# Side-chain swaps in a nanobody against an Aspergillus cyanovirin-N domain protein

The surface covered by the binder, a 116-residue nanobody (VHH), consisted of neighbouring strands and adjoining loops of a cyanovirin-N domain-containing protein from Aspergillus. Nothing was tested at the bench: all structures and all effects on binding were computed.

Target sequence: MALHKTCEHLQIIRRIDTTDLVADARNSSGRRIPNKIRLDDHIGAKDGRLVWGGQNFTHSAGQVFLEQTEHGAIMCAEMNKDGGSANRQELNLSDKIVNFDGQLRVV

Starting nanobody: QVQLQESGGGLVQPGGSLRLSCAASGDVFSIFYMGWYRQSPGKQRELVATIDIDGDTDHVYSVKGRFTISRENAKNAWYLQMNSLKPEDTGVYYCHAITRRHPESWGQGTQVTVSS

A model of the two together, with the target as the first chain:
């Protein structure tokens, strides 16, 4: 099931060392199950770009926020590059995060 | 809405300890994250520690090993145990919650003063 179509209260939360995705994910019985994903376990920063399969992107990020669209939940981040210049990066979290019967998983 | 009330601030000598408490009321089941911020004079409010719904914690580097955030689910409360206090820890400490439906909720603040 698509992340952005089956979750309520979908938010990203900036902590000290990590950015987490939280939501209430719908299961097959129609119940809303609380979920959390540590995004820094799955997303990294390389040469000022957000990359799936990396780690610890939050240490390289300034402002981080979520844009919800009909095509996905887009994480937007100000990323440091080349000695501290910021640039905007976007990653569609719906591309890799899927709702399996009320449980969010990175695929 | 969630209402938050801090307690436990005060005046303490360097090297001393304080325990801050935050009690939550209202829509407490809507809370995703709990935390503590602090604001020193002339500075912006900064995040000190957070705890999530699974009990996982993090702490800003300057307080690691000295401060510990904890949660007591039965009382809808969270705490900041502050050991080995330094003058630079002086400031107003705010408890903080992130909820499902509304923007962040904040307490009123409690003063912590570390002075000889």
């Amino acid at each position: 099931m698509a992340l952005h179509k089956t979750c309520e209260h979908l938010q990203i939360i900036r902590r000290i060392d990590t950015t987490d995705l939280v939501a209430d994910a719908r299961n097959s019985s129609g119940r809303r199950i609380p979920n959390k994903i540590r995004l820094d376990d799955h997303i990294g920063a390389k040469d000022g770009r957000l990359v799936w399969g990396g780690q610890n992107f939050t240490h390289s990020a300034g402002q981080v926020f979520l844009e919800q669209t009909e095509h996905g939940a887009i994480m937007c981040a100000e990323m440091n590059k080349d000695g501290g210049s910021a640039n905007r990066q976007e990653l569609n979290l719906s591309d890799k995060i899927v709702n399996f019967d009320g449980q969010l998983r990175v695929v | 809405q969630v209402q938050l009330q801090e307690s436990g601030g005060g005046l303490v000598q360097p090297g001393g300890s304080l325990r801050l408490s935050c009690a939550a009321s209202g829509d407490v089941f809507s809370i995703f994250y709990m935390g503590w911020y602090r604001q020193s004079p002339g500075k912006q409010r900064e995040l000190v520690a957070t705890i999530d719904i699974d009990g996982d914690t993090d702490h800003v580097y300057s307080v690691k090993g000295r401060f510990t955030i904890s949660r007591e689910n039965a009382k809808n409360a969270w705490y900041l145990q502050m050991n080995s206090l330094k003058p630079e820890d002086t400031g107003v400490y705010y408890c903080h919650a992130i909820t499902r439906r509304h923007p962040e909720s904040w307490g009123q603040g409690t003063q912590v003063t570390v002075s000889s």

Residues are numbered sequentially along each chain, not by an antibody scheme. The target's strands presented hydrophobic Ile13 and Val22 among polar Gln11, Asp20, Asp24 and Lys36, while its loops contributed His9, Arg15, Ile16 and Asp17. All swaps were in the binder, and each mutant was made from and compared with the parent, the best design up to that point.

## CDR1 and the CDR2 contact with the Arg15 loop

The first mutant was F32L/H102R. In CDR1, Phe32 had rested against target His9, Gln11 and Val22, whereas His102 in CDR3 had no lasting contact. Per the model, the pair probably boosted affinity, and the mutant became the parent. Leu32 only grazed Gln11 and Val22, and Arg102 only grazed Gln11 and Ile12. These light contacts did not explain the gain, and neither swap could be credited alone.

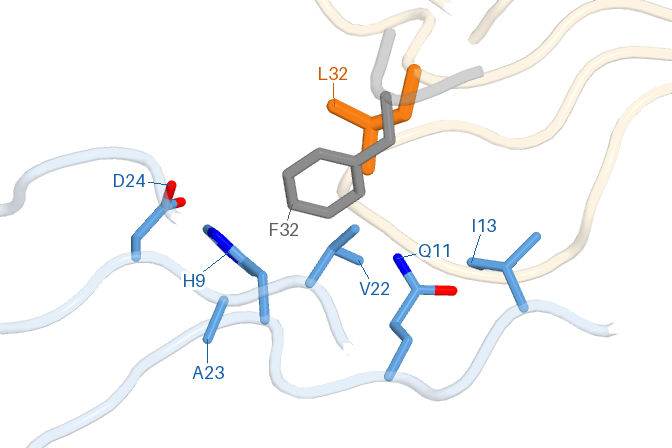
F32L, with the old side chain in gray, the new one in orange, and target His9, Gln11, Val22 and nearby residues in blue. These views use one predicted model apiece and draw its polar contacts as dashes; the text goes by what most predictions agree on, which may be fewer bonds.

D58F replaced a CDR2 aspartate that lay against target Arg15 and Ile16, forming a salt bridge with the former and a hydrogen bond to the backbone of the latter. With this swap, predicted binding was greatly reduced, and the parent was kept. The mutant could not be placed reliably on the target. A phenyl ring can make neither polar bond, which may account for the loss.

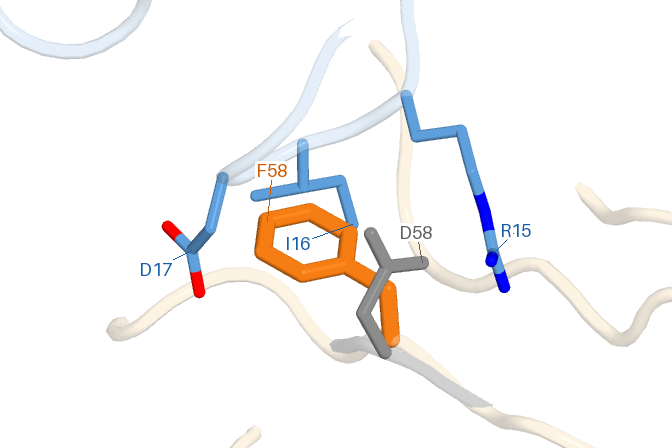
D58F laid onto the parent's pose, beside target Arg15, Ile16 and Asp17.

T57V altered the adjacent threonine, which only brushed target Arg15. Against the parent, it was predicted to leave the nanobody a poorer binder, and it was dropped. Val57 brushed Arg15 in the same way, so the contacts offered no explanation.

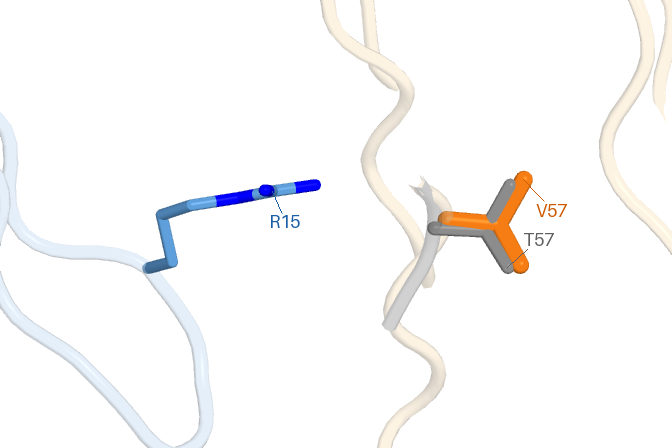
T57V beside target Arg15.

D58L exchanged the aspartate that bonded to target Arg15 and the Ile16 backbone for leucine. Grafting it onto the parent greatly loosened the modelled grip, and it was discarded. Again no dependable binding arrangement emerged. Leucine is branched like aspartate and much smaller than phenylalanine, so the missing carboxylate seemed a likelier cause than bulk.

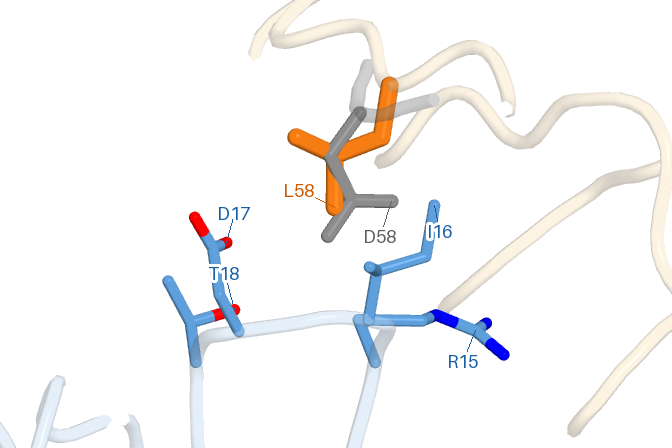
D58L with target Arg15, Ile16, Asp17 and Thr18.

D58E lengthened the same side chain, the partner of target Arg15 and Ile16, by one methylene. With it, the binder was predicted to hold the target more firmly, and this mutant became the parent. Glu58 kept the salt bridge and hydrogen-bonded to the backbone of Ile16, Asp17 and Thr18, as well as to the Thr18 side chain. Binder Thr50 traded its hydrogen bond to Arg15 for simple packing. The longer reach probably let the carboxylate engage more of the loop, outweighing the nearby like charge of Asp17.

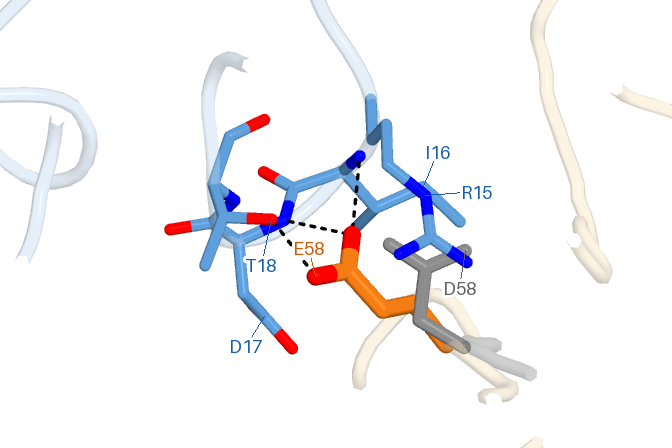
D58E against target Arg15, Ile16, Asp17 and Thr18.

## The strand face and CDR3

L32W replaced the leucine that lightly touched target Gln11 and Val22. According to the model, it probably raised affinity, and it was carried into the new parent. Trp32 hydrogen-bonded to Gln11 and spread over Ile13, Val22, Ala23, Asp24 and Pro34. Binder Asp52 and Ile53 settled against target Lys36, and Asp52 gained a salt bridge to Arg38, although CDR3 lost a backbone bond from Arg100 to Gln11 and the packing of Arg101 against His9. The indole appeared to suit this patch by combining a broad nonpolar face with a hydrogen-bond donor.

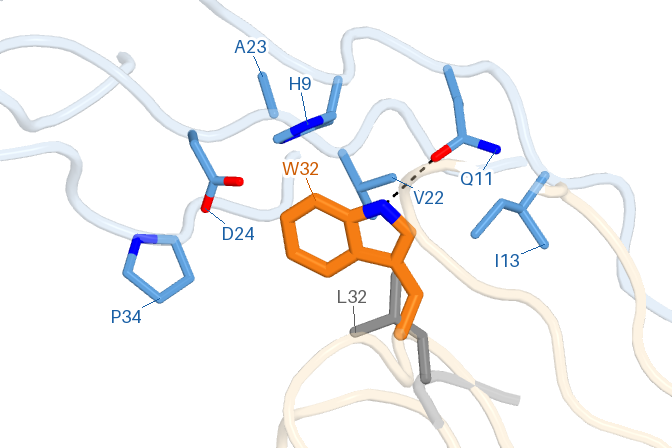
L32W among target Gln11, Ile13, Val22, Ala23, Asp24 and Pro34.

E58I/T99P changed both the glutamate bound to the target's Arg15 loop and a CDR3 threonine whose backbone hydrogen-bonded to target Gln11. With both applied, binding was expected to be much reduced, and neither was kept. Ile58 still lay against Arg15 and Ile16 but made no polar bonds, and Pro99, which lacks a backbone NH, made no lasting contact. Binder Arg100 gained contacts with target Arg32 and Pro34, while Trp32 lost Gln11, Ile13 and Ala23. Either swap could have been responsible.

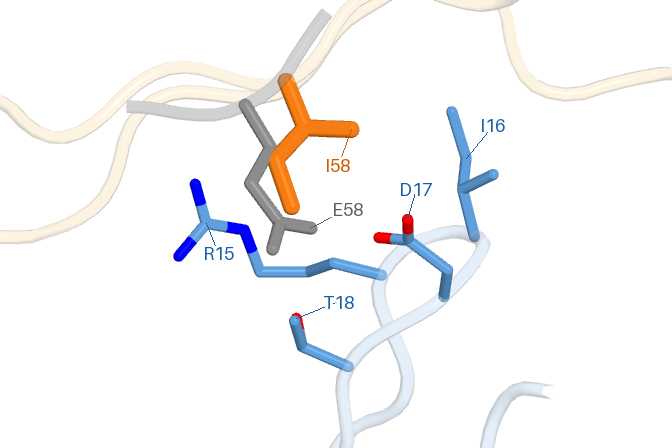
E58I beside target Arg15, Ile16, Asp17 and Thr18.

R101Q neutralised a CDR3 arginine that only skimmed target His9. It was predicted to leave the nanobody about as good a binder as the parent, which was retained. Gln101 skimmed His9 too, suggesting that the charge contributed little.

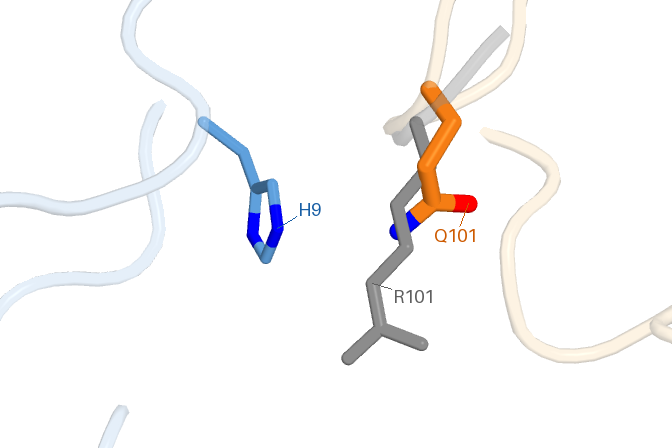
R101Q near target His9.

Y33W enlarged a CDR1 tyrosine that nestled against target Ile13, Arg15, Asp20 and Val22 and hydrogen-bonded to Asp20. In the model, the swap loosened the grip severely, and it was rejected. Trp33 kept only Ile13 and Arg15. The bond from binder Trp32 to Gln11 and the contacts of Asp52 with Arg38 and Ile53 with Lys36 also disappeared. The indole probably could not replace the hydroxyl that reached Asp20, and its bulk may have displaced its neighbours.

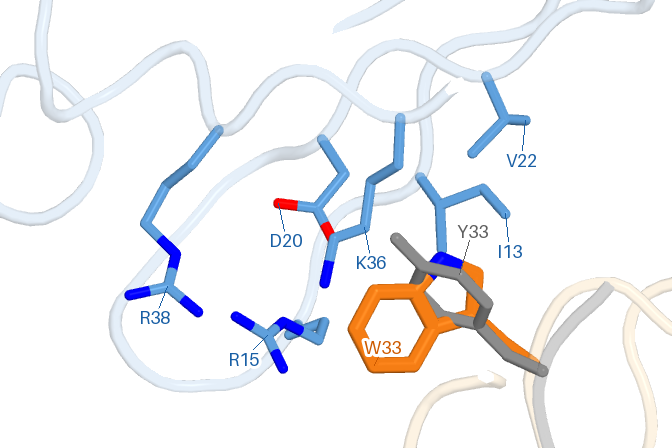
Y33W with target Ile13, Arg15, Asp20 and Val22.

R101Y put an aromatic ring in place of the arginine at the fringe of target His9. The mutant was computed to hold the target about as firmly as the parent, which stayed in place. Tyr101 made fuller contact with His9, but this peripheral packing apparently added little.

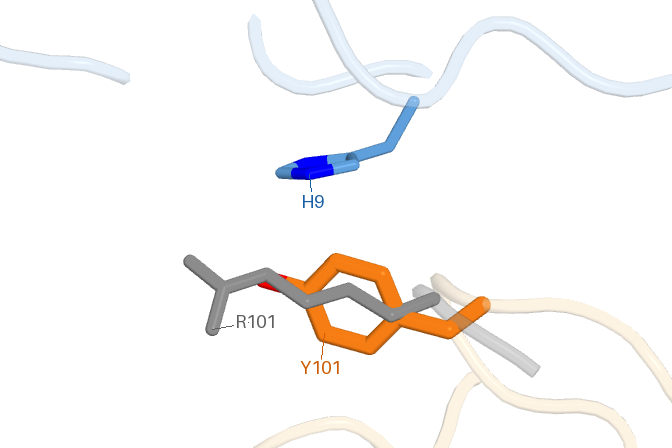
R101Y near target His9.

## CDR2 and the neighbouring aromatic residues

T50K replaced a small CDR2 residue that sat against target Arg15. Per the model, it probably lowered affinity, and it was not adopted. Lys50 made only a glancing contact with Arg14. Binder Asp56 lost its backbone bond to Arg15 while gaining a salt bridge to Lys36, and Trp32 lost its bond to Gln11. A long, positive side chain was presumably a poor neighbour for Arg15.

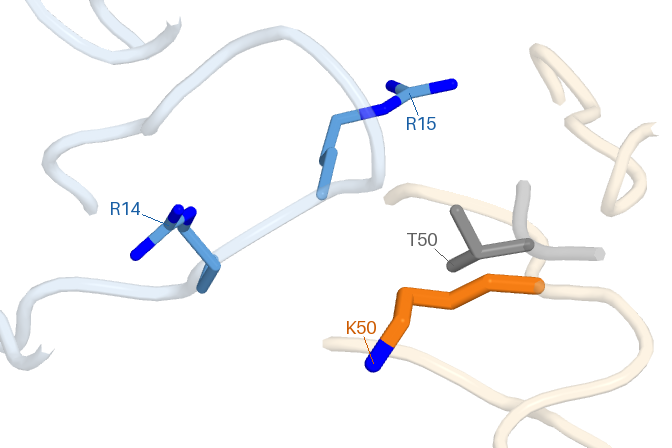
T50K beside target Arg14 and Arg15.

Y33D/R100I removed the tyrosine that spanned target Ile13, Arg15, Asp20 and Val22, together with a CDR3 arginine that leaned on His9 and formed a salt bridge with Asp24. With these swaps, predicted binding was sharply reduced, and the parent stood. Asp33 touched Ile13 and paired with Arg15, while Ile100 contacted Val22 and Ala23 and bonded to Gln11 through its backbone. Binder Trp32 lost Gln11, Ile13 and Ala23. The new contacts apparently did not make up for the lost links to Asp20 and Asp24, though the two swaps' effects could not be separated.

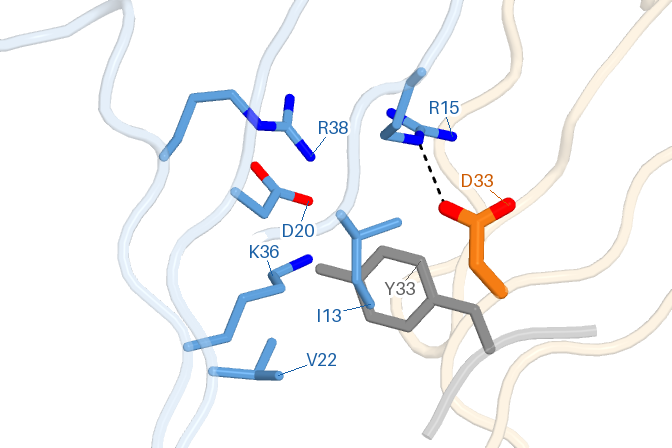
Y33D with target Ile13, Arg15, Asp20 and Val22.

W32Y substituted a smaller aromatic for the tryptophan that bonded to target Gln11 and covered the patch from Ile13 to Pro34. It was predicted to leave the nanobody a far poorer binder than the parent, and it was set aside. Tyr32 contacted only Val22 and, through a hydrogen bond, Asp24. Binder Tyr33 lost Val22, and Asp52 and Ile53 no longer pressed against Lys36. The size and shape of the indole thus seemed to matter more than aromaticity alone.

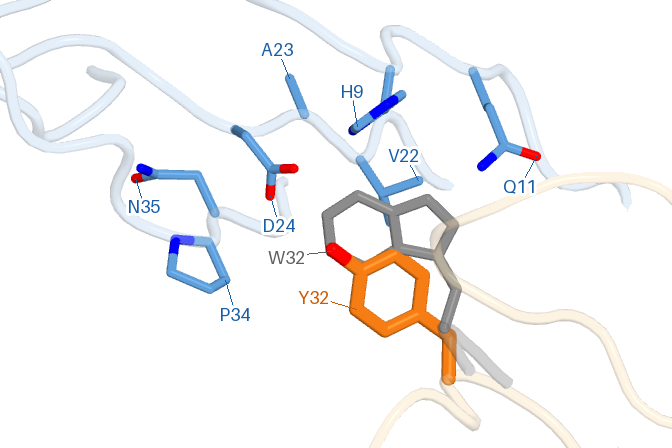
W32Y among target Gln11, Val22, Ala23, Asp24 and Pro34.

D54L replaced a CDR2 aspartate that formed a salt bridge with target Lys36. Grafting it onto the parent loosened the computed grip, so Asp54 was kept. Leu54 found no lasting partner. Binder Asp56 paired with Lys36 instead, but the salt bridges from Asp52 to Arg38 and from Glu58 to Arg15 were lost. The acidic residues of CDR2 probably worked as a network across this basic surface.

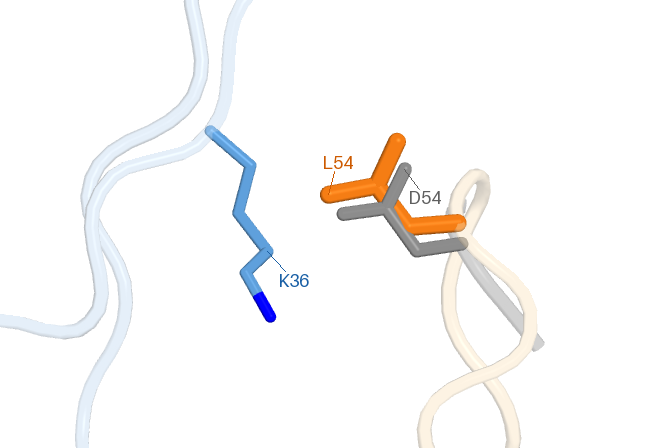
D54L near target Lys36.

## The CDR3 edge and the Arg15 loop

R101K kept the positive charge of the arginine that brushed target His9. The mutant was expected to hold the target about as firmly as the parent and did not replace it. Lys101 had no persistent contact, consistent with a position that contributed little.

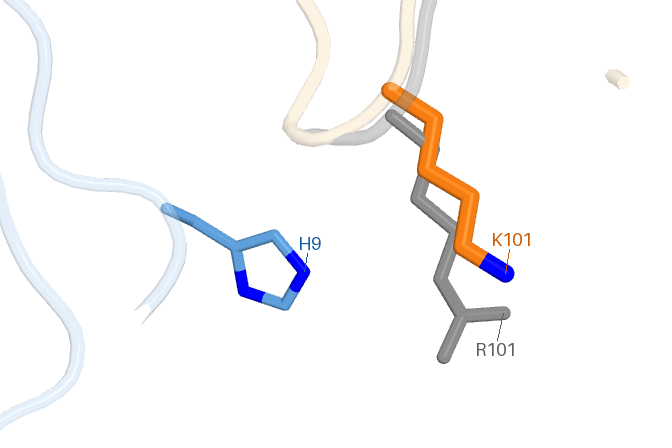
R101K near target His9.

R100N shortened and neutralised the arginine that met target His9 and Asp24. By the model's estimate, it probably lowered affinity greatly, and it was discarded. Asn100 made only a backbone hydrogen bond to His9, and binder Trp32 lost Gln11, Ile13 and Asp24. The salt bridge from Arg100 may therefore have helped to seat the tryptophan as well.

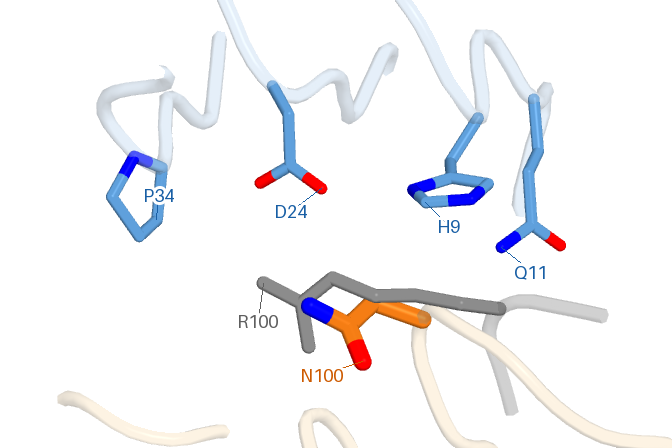
R100N with target His9, Gln11, Asp24 and Pro34.

E58F/P103S changed the glutamate bonded to the target loop from Arg15 to Thr18 and a CDR3 proline with no lasting target contact. With the pair applied, modelled binding was greatly reduced, and the parent was unchanged. The mutant's position on the target was too uncertain to interpret. Because phenylalanine at 58 had already had this effect alone in an earlier parent, it was the likelier cause, and the effect of P103S remained unknown.

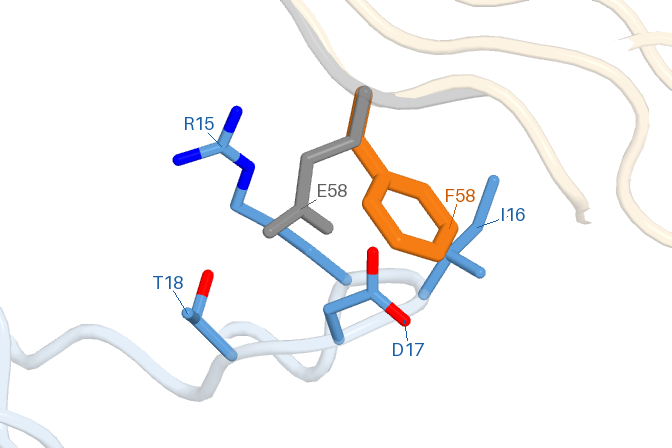
E58F laid onto the parent's pose, beside target Arg15, Ile16, Asp17 and Thr18.

R100Y put tyrosine in place of the arginine that reached target His9 and Asp24. It was predicted to leave the nanobody a poorer binder than the parent, and it was not kept. Tyr100 lay against Pro34 instead, and binder Val60 gained contact with Ile16, but Trp32 again lost Gln11, Ile13 and Asp24. The new packing may have partly offset the missing salt bridge, since the predicted loss was smaller than with asparagine.

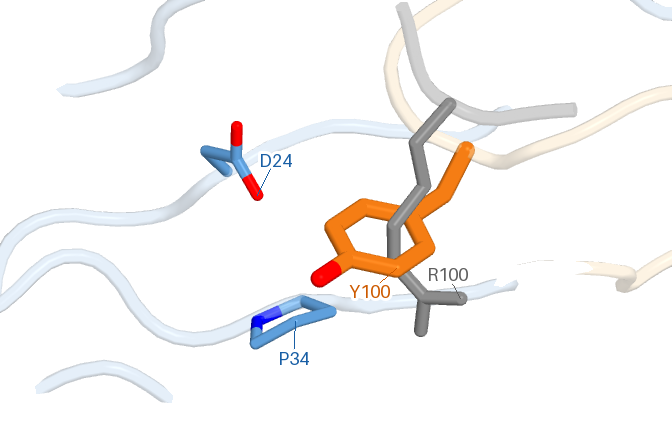
R100Y, with the parent laid onto the mutant's pose, near target Asp24 and Pro34.

R100E reversed the charge of the same arginine, the salt-bridge partner of target Asp24. In the model, this swap loosened the grip drastically, and it was rejected. Glu100 bonded to Gln11 through its backbone but brought a like charge close to Asp24, while binder Trp32 lost Gln11, Ile13 and Ala23. Repulsion probably compounded the loss of the salt bridge.

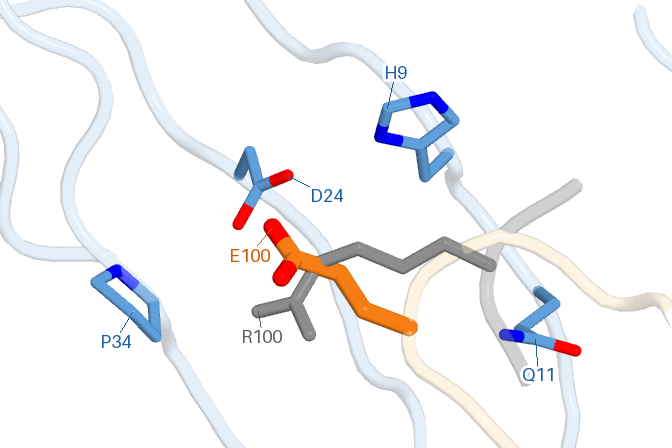
R100E with target His9, Gln11, Asp24 and Pro34.

## The whole interface

The best design overall came from the L32W mutant and differed from the start by F32W/D58E/H102R. It was predicted to bind far better than the starting nanobody, and its interface was modelled with confidence.

Final nanobody: QVQLQESGGGLVQPGGSLRLSCAASGDVFSIWYMGWYRQSPGKQRELVATIDIDGDTEHVYSVKGRFTISRENAKNAWYLQMNSLKPEDTGVYYCHAITRRRPESWGQGTQVTVSS

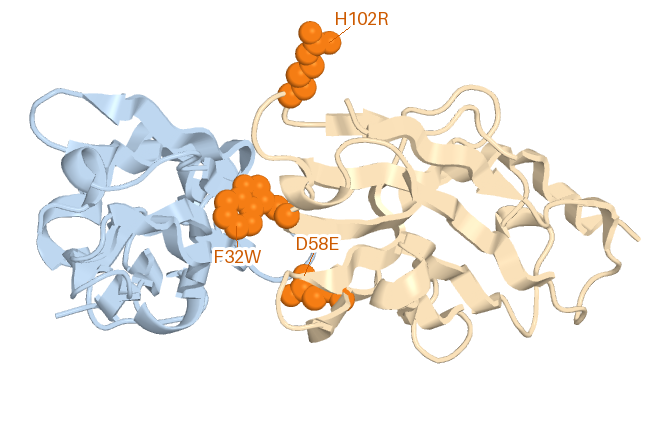
The final complex, with the target in pale blue, the binder in pale orange and the side chains that differ from the start as orange spheres.

On the target's strand face, the predictions favored tryptophan at binder position 32, covering Ile13, Val22 and Pro34 and bonding to Gln11. They also favored tyrosine at 33 to reach Asp20, and arginine at 100 to pair with Asp24. Tyrosine at 32, tryptophan at 33, and neutral or acidic residues at 100 all lowered predicted binding.

Against target Arg15, Lys36 and Arg38, the predictions favored an acidic CDR2, with Asp52, Asp54 and Asp56 retained and glutamate at 58 to engage both Arg15 and the loop backbone. They argued against hydrophobic residues at 54 or 58, lysine at 50 and, for unclear reasons, valine at 57. Position 101 tolerated every side chain tried, and the contribution of Arg102 was never isolated.